Mutating an antibody Fv against a bacterial BON domain-containing protein

The target, a bacterial BON domain-containing protein: MDQSNDPADVEMTRKIRDAITSSEGLSVNARNVKVITQGGSVVLRGPVESEQEKQTIESIARNAAGGGRVDNQLEVAPGT

The starting antibody Fv: VH: QVQLQQSGADLVRPGASVKLSCTASGFTSTSYYMHWVKQRPEQGLEWIGRIYPRSGDTKYAPKFQDKATLTADTSSNTAYLQLSSLTSEDTAVYYCGRDLNIDSWGQGTTLTVSS VL: DIVMTQSQKLMSTSVGDRVSITCKASQIINVMLAWYQQKPGQSPKPLIYLVSNRHTGVPDRFTGSGSGTDFTLTINNVQSDDLADYFCLQRYKAGRTFGAGTKLELK

A model of the two together, with the target as the first chain:
Amino acid sequence: MDQSNDPADVEMTRKIRDAITSSEGLSVNARNVKVITQGGSVVLRGPVESEQEKQTIESIARNAAGGGRVDNQLEVAPGT
Amino acid sequence: QVQLQQSGADLVRPGASVKLSCTASGFTSTSYYMHWVKQRPEQGLEWIGRIYPRSGDTKYAPKFQDKATLTADTSSNTAYLQLSSLTSEDTAVYYCGRDLNIDSWGQGTTLTVSS
Amino acid sequence: DIVMTQSQKLMSTSVGDRVSITCKASQIINVMLAWYQQKPGQSPKPLIYLVSNRHTGVPDRFTGSGSGTDFTLTINNVQSDDLADYFCLQRYKAGRTFGAGTKLELK
Repeated sequence: MDQSNDPADVEMTRKIRDAITSSEGLSVNARNVKVITQGGSVVLRGPVESEQEKQTIESIARNAAGGGRVDNQLEVAPGT
Repeated sequence: QVQLQQSGADLVRPGASVKLSCTASGFTSTSYYMHWVKQRPEQGLEWIGRIYPRSGDTKYAPKFQDKATLTADTSSNTAYLQLSSLTSEDTAVYYCGRDLNIDSWGQGTTLTVSS
Repeated sequence: DIVMTQSQKLMSTSVGDRVSITCKASQIINVMLAWYQQKPGQSPKPLIYLVSNRHTGVPDRFTGSGSGTDFTLTINNVQSDDLADYFCLQRYKAGRTFGAGTKLELK
């Protein structure tokens, strides 16, 4: 899925990015995940440090999508 | 089954310092935050701060920035809360908690500051 | 700092009732809201994380709802074992902040 140019999708990506970067305690990896929106759907990609980070980012995305599809492709890959 | 075991109750005089400990066992991941929380009967729960033991990275609530020091020893899976310049306002139960959601809690350590 | 307000400090109820405990944030906190239960002499126990997700072992009569600034913990069919203090916690930014708590007791 490619990032849509639709203003509603672009705004959704912005809201998700803002909430991720504002969230207390997320790792550098979690703050740098890719967020792709199209037609009200969201795809999440990249490494995170824990299952709790994965769940946190999914909940942010679902809140922004308002019932739209969220495809959580995040992978738990703890740093050393 | 993550378990957090805290150090025992302590009675100290005003002006002293104290170091409380929290030892973790049963962890399935190496990536975790350790949090410290203060509870007084009339004040409820107050978040003191957290540490990421692997890096030593800390964050403190502003109220505790000059009161508390968080450290950790990854070899013993132990986190520490040091409280300085103790006053009667520091009399409380102190809890440690684990992970981003704070989903595991220690049993609490009662600290009494009394002249 | 983000202030979390639980406007009811004490709520009286009866077994079998439905109770709603509210928590209001001083600014938008997205979905970064948790609920904890605490009984006298015990540590807080996790109840709900990320607004509406029950922790393992939490009965389904506990439900969480809300978004943004206004959040609710609902207990359906209250049991005597549910009599406790309930705290909300935000973890959005500027550290973490608990509400002052709501005590649930029997009439």

The site combines helical target residues (D18, A19, S22, Q52, E53, Q55, T56, S59, I60, N63) with loop residues (S23 to S27, E49, G79). At the start, the heavy chain mainly meets target E24, G25, E49 and Q52, while the light chain covers the helices and also reaches E24. Numbering is sequential along each chain, not by an antibody scheme. Nothing here is measured: all structures and effects on binding are model predictions.

Each trial is compared with the working design, the best so far, whose mutations carry forward.

1. What does light-chain L to F at position 50, in CDR-L2, do? Result: a large predicted loss. The leucine rests against target Q55, T56 and S59, whereas phenylalanine yields no reliable pose. A rigid ring may not fit this helical surface, but there are no new contacts to inspect.

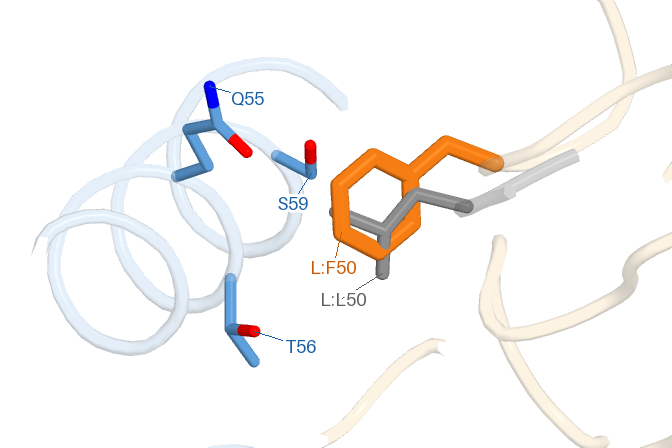
Light-chain L to F at position 50 beside target Q55, T56 and S59, with the old side chain gray, the new one orange and target residues blue. The close-ups each come from a single predicted structure, whose polar contacts are dashed; the description keeps to bonds found in a majority of the models.

2. How does light-chain G to D at position 95, in CDR-L3, fare? Result: the modelled interface deteriorates sharply. The glycine only grazes target E24, and with aspartate the complex cannot be placed confidently. Repulsion between the acids is plausible, as is a loop that needs glycine's small size or flexibility.

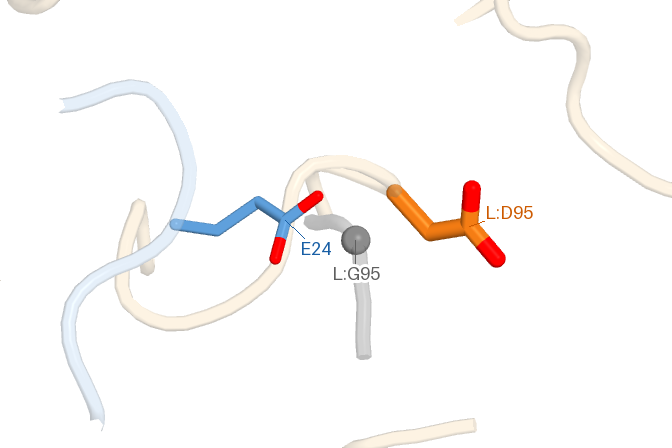
Light-chain G to D at position 95, with target E24.

3. What follows from heavy-chain Y to R at position 52 (CDR-H2) with light-chain N to I at position 30 (CDR-L1)? Result: a predicted gain, and both mutations enter the working design. Arginine turns a hydrogen bond to target E49 into a salt bridge, while heavy-chain R54 gives up its own bridge to that acid. Isoleucine, like the asparagine, only brushes target A19, I60 and N63. Charge pairing and a better match to a partly nonpolar patch could each contribute; this trial cannot separate them.

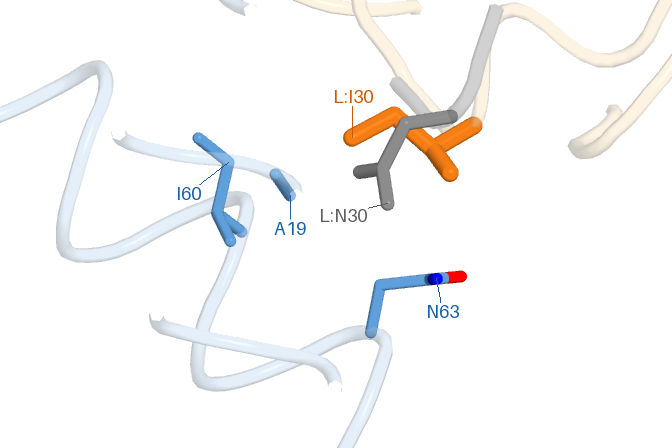
Light-chain N to I at position 30, with target A19, I60 and N63.

4. What about heavy-chain N to G at position 101 (CDR-H3) with light-chain Y to W at position 49 (framework)? Result: the modelled interface deteriorates. Heavy-chain N101 lies against target Q52 and hydrogen-bonds to it through its backbone; glycine keeps neither contact. Tryptophan still touches target Q55 but lacks the tyrosine's hydrogen bond. Either missing bond could matter.

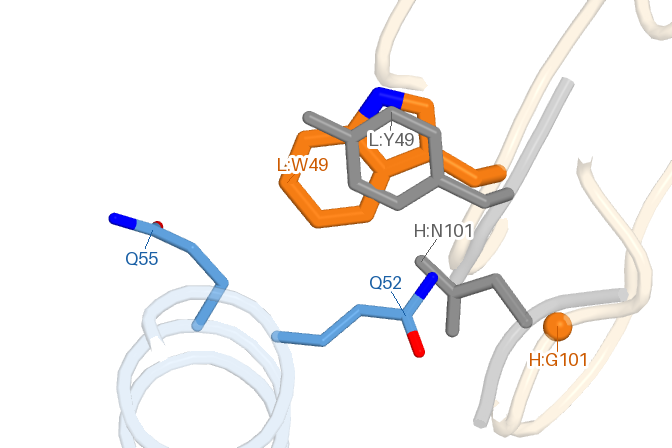
Light-chain Y to W at position 49 and heavy-chain N to G at position 101, with target Q52 and Q55.

5. How does light-chain I to T at position 30 compare? Result: a predicted loss. Isoleucine skims target A19, I60 and N63, but the smaller, more polar threonine skims only N63. Even light contact with the nonpolar A19 and I60 appears useful.

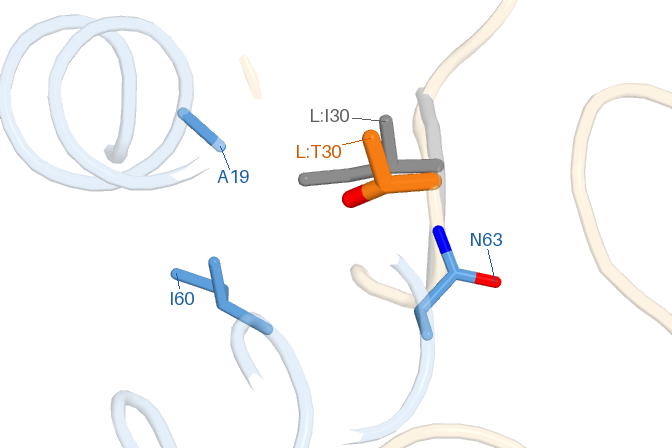
Light-chain I to T at position 30, with target A19, I60 and N63.

6. What happens with heavy-chain R to H at position 54, in CDR-H2? Result: the modelled interface is essentially unchanged, and arginine stays. In the working design it lies against target G79 and T80 and hydrogen-bonds to their backbone, while histidine makes no lasting contact. These contacts at the target's chain end seem to be worth little.

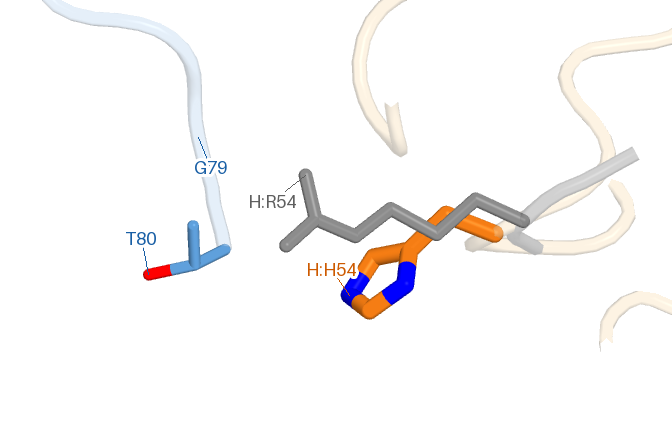
Heavy-chain R to H at position 54, with target G79 and T80.

7. What is the effect of heavy-chain L to A at position 100, in CDR-H3? Result: the modelled interface deteriorates. Alanine keeps the backbone hydrogen bond to target Q52 but loses the leucine's packing against G25, Q52 and E53. Hydrogen bonds from heavy-chain Y33 to target G25 and light-chain R91 to target T56 also go, despite new contacts at target E24. The leucine probably fills space and steadies its neighbours.

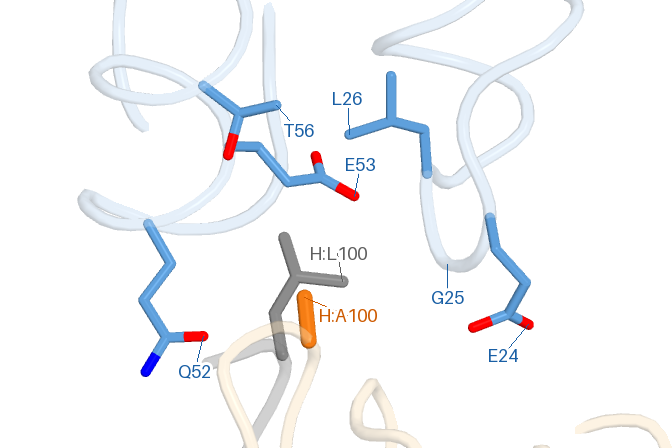
Heavy-chain L to A at position 100, with target E24, G25, L26, Q52, E53 and T56.

8. Where does light-chain R to H at position 91, in CDR-L3, lead? Result: to a predicted loss. Arginine hydrogen-bonds to target T56, whereas histidine merely grazes target E24. Heavy-chain L100 also loses contact with target E53, and heavy-chain N101 changes how it meets target Q52. The arginine's reach may help hold this region in register.

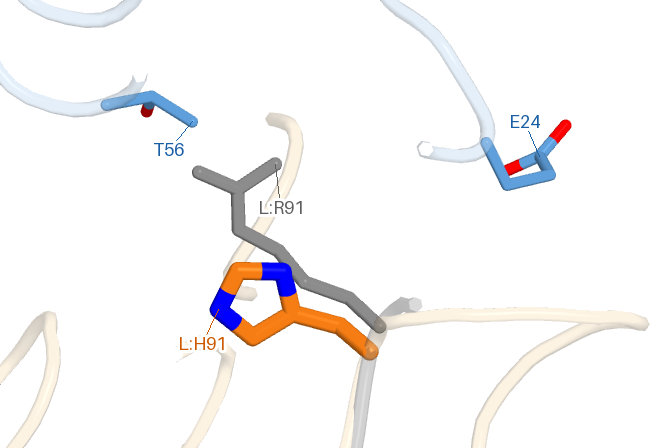
Light-chain R to H at position 91, with target E24 and T56.

9. What comes of heavy-chain S to T at position 31 (CDR-H1) with light-chain V to L at position 51 (CDR-L2)? Result: the modelled interface improves, and the working design takes both mutations. The serine's faint contact with target E49 and P78 disappears, and neither light-chain valine nor leucine touches the target steadily. Light-chain Y49 also eases away from target Q55. The contacts do not explain the gain, and neither mutation can be credited alone.

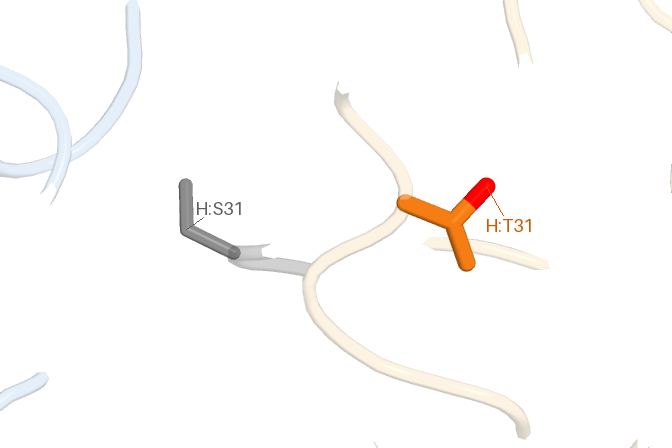
Heavy-chain S to T at position 31, with the old binder laid onto the new pose and no target residue near enough to draw.

10. What do light-chain Y to D at position 49 and L to K at position 50 do together? Result: a large predicted loss. Aspartate drops the tyrosine's slight contact with target Q55, and lysine only brushes T56 where leucine covers Q55, T56 and S59. The pose shifts, and light-chain Y92 loses its backbone hydrogen bond with target E24. Charged side chains may suit this uncharged patch poorly, though their separate effects are unknown.

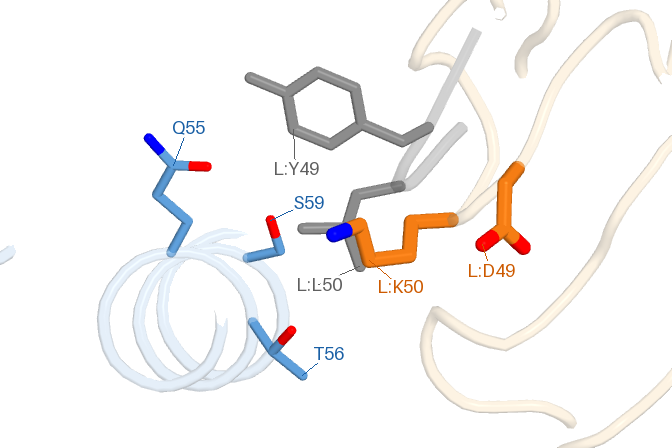
Light-chain L to K at position 50 and Y to D at position 49, with target Q55, T56 and S59.

11. How about heavy-chain Y to G at position 33 (CDR-H1) with light-chain G to R at position 95? Result: the modelled interface deteriorates greatly. Removing the tyrosine removes its packing and hydrogen bond at target G25, and the bridge from heavy-chain R52 to target E49 goes too. The new arginine makes no stable contact, despite nearby target E24. Uncovering G25 may be costly, but both replacements of light-chain G95 accompany large losses, so that glycine may matter itself.

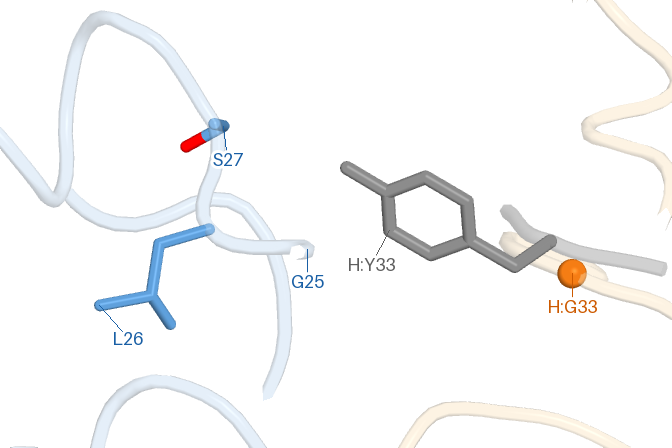
Heavy-chain Y to G at position 33, with target G25, L26 and S27.

12. What is the effect of heavy-chain Y to H at position 33 with heavy-chain N to D at position 101? Result: no clear predicted change, so neither is kept. Histidine reproduces the tyrosine's packing and hydrogen bond at target G25. Aspartate loses the asparagine's hold on target Q52, while heavy-chain D99 comes to rest against that residue. Both mutations may be tolerated, or their effects may cancel.

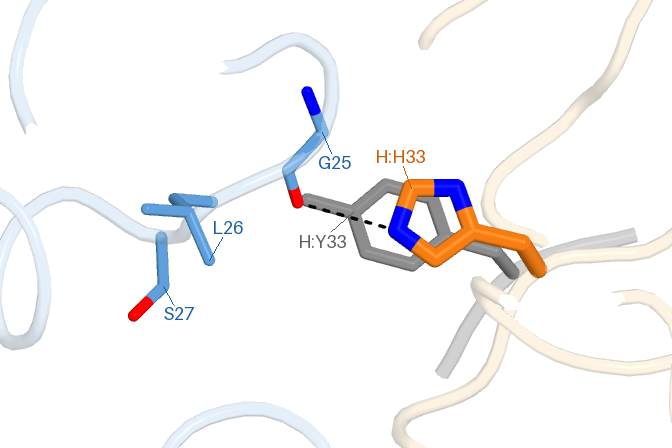
Heavy-chain Y to H at position 33, with target G25, L26 and S27.

13. How does light-chain L to P at position 50 fare? Result: a large predicted loss. Hydrogen bonds to target S59 appear from the proline's backbone and from light-chain N53, but the packing across target Q55, T56 and S59 is gone. Since phenylalanine also fares badly, as does the pair containing lysine, leucine's particular nonpolar shape seems to be what fits.

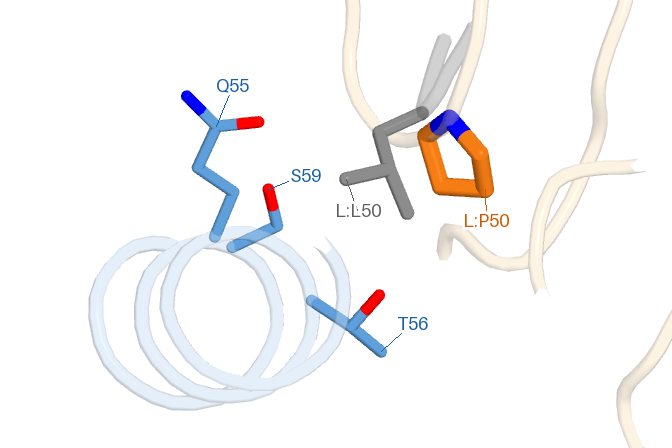
Light-chain L to P at position 50, with target Q55, T56 and S59.

14. What follows from heavy-chain D to Q at position 103 (CDR-H3) with light-chain V to Y at position 31 (CDR-L1)? Result: the modelled interface deteriorates markedly. The aspartate's hydrogen bond to target Q52 dwindles to a passing touch with glutamine. Tyrosine meets target S59 and N63 just as valine does, so its bulk adds no partner. The lost bond, crowding by the ring, or both could be responsible.

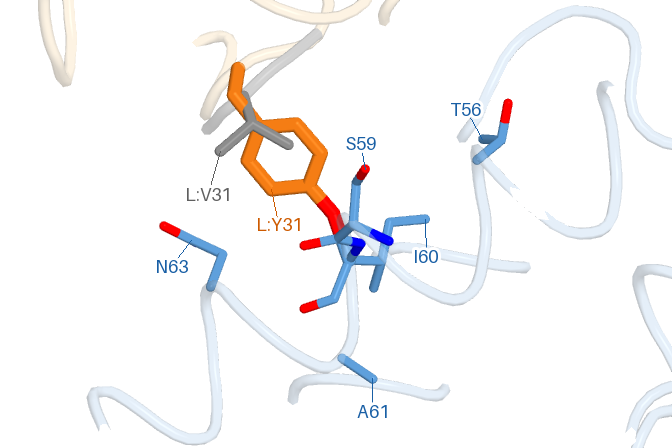
Light-chain V to Y at position 31, with target T56, S59, I60, A61 and N63.

15. What does heavy-chain L to S at position 100 do? Result: the predicted loss is large. Serine keeps the backbone bond to target Q52 and adds a hydrogen bond to the backbone of G25, but surrenders the packing against G25, Q52 and E53. As with alanine, heavy-chain Y33 and light-chain R91 lose their hydrogen bonds to target G25 and T56, respectively. A small polar group apparently cannot replace nonpolar bulk here.

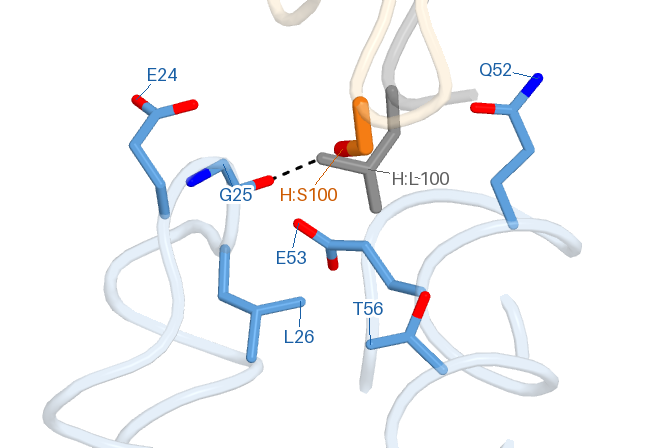
Heavy-chain L to S at position 100, with target E24, G25, L26, Q52, E53 and T56.

16. What happens with light-chain I to Y at position 30? Result: the modelled interface deteriorates. Tyrosine presses against target A19 but gives up the isoleucine's light contact with I60 and N63, and light-chain R96 stops packing against target E24. Taken with threonine, this suggests that a medium-sized aliphatic side chain spans the patch best.

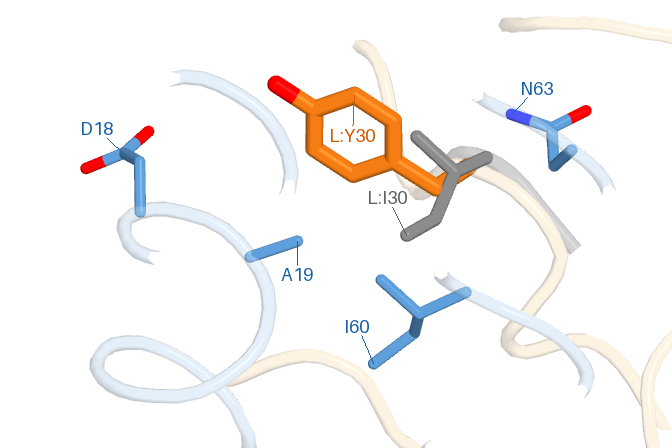
Light-chain I to Y at position 30, with target D18, A19, I60 and N63.

17. How does heavy-chain Y to L at position 33 compare? Result: a predicted gain, and leucine joins the working design. It covers target G25 without the tyrosine's hydrogen bond. Heavy-chain D99 settles against target Q52, while heavy-chain R52 loses its bridge to target E49 and heavy-chain K59 its packing on target E24. Covering G25 seems more important than bonding to it from this position, consistent with the histidine and glycine trials, though the contacts do not show why leucine beats tyrosine.

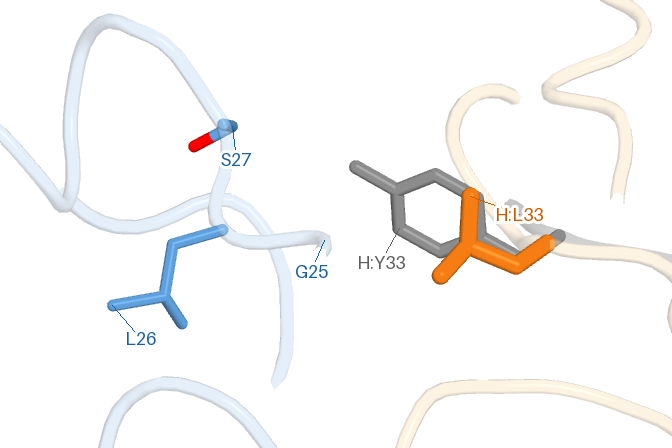
Heavy-chain Y to L at position 33, with target G25, L26 and S27.

The design from trial 17 is the best overall, with a confidently modelled interface and a large predicted gain over the start. It carries heavy-chain T31, L33 and R52 and light-chain I30 and L51.

Its sequence: VH: QVQLQQSGADLVRPGASVKLSCTASGFTSTTYLMHWVKQRPEQGLEWIGRIRPRSGDTKYAPKFQDKATLTADTSSNTAYLQLSSLTSEDTAVYYCGRDLNIDSWGQGTTLTVSS VL: DIVMTQSQKLMSTSVGDRVSITCKASQIIIVMLAWYQQKPGQSPKPLIYLLSNRHTGVPDRFTGSGSGTDFTLTINNVQSDDLADYFCLQRYKAGRTFGAGTKLELK

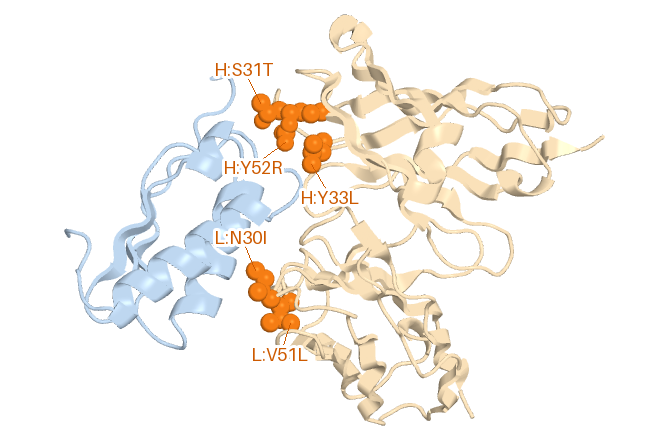
The whole final complex, with the target pale blue, the binder pale orange and side chains that differ from the start as orange spheres.

For this target, the predictions favor aliphatic side chains of closely matched size: heavy-chain L100 against target G25, Q52 and E53, heavy-chain L33 over target G25, light-chain L50 across target Q55, T56 and S59, and light-chain I30 near target A19 and I60.

Polar contacts surround this packing. Light-chain R91 reaches target T56, and heavy-chain N101 and D103 hydrogen-bond to target Q52, though those two are changed only in paired trials. Heavy-chain R50 and light-chain R96 form salt bridges with target E24, whose backbone bonds with light-chain Y92; these positions are never mutated. In the final model heavy-chain R54 again bridges to target E49, while heavy-chain R52 bonds to the backbone of target G25.

The predictions argue against shrinking heavy-chain L100, replacing light-chain L50, G95 or R91, or putting a small polar or bulky aromatic residue at light-chain position 30. In these models, an extra hydrogen bond does not make up for losing the packing of a well-fitted leucine.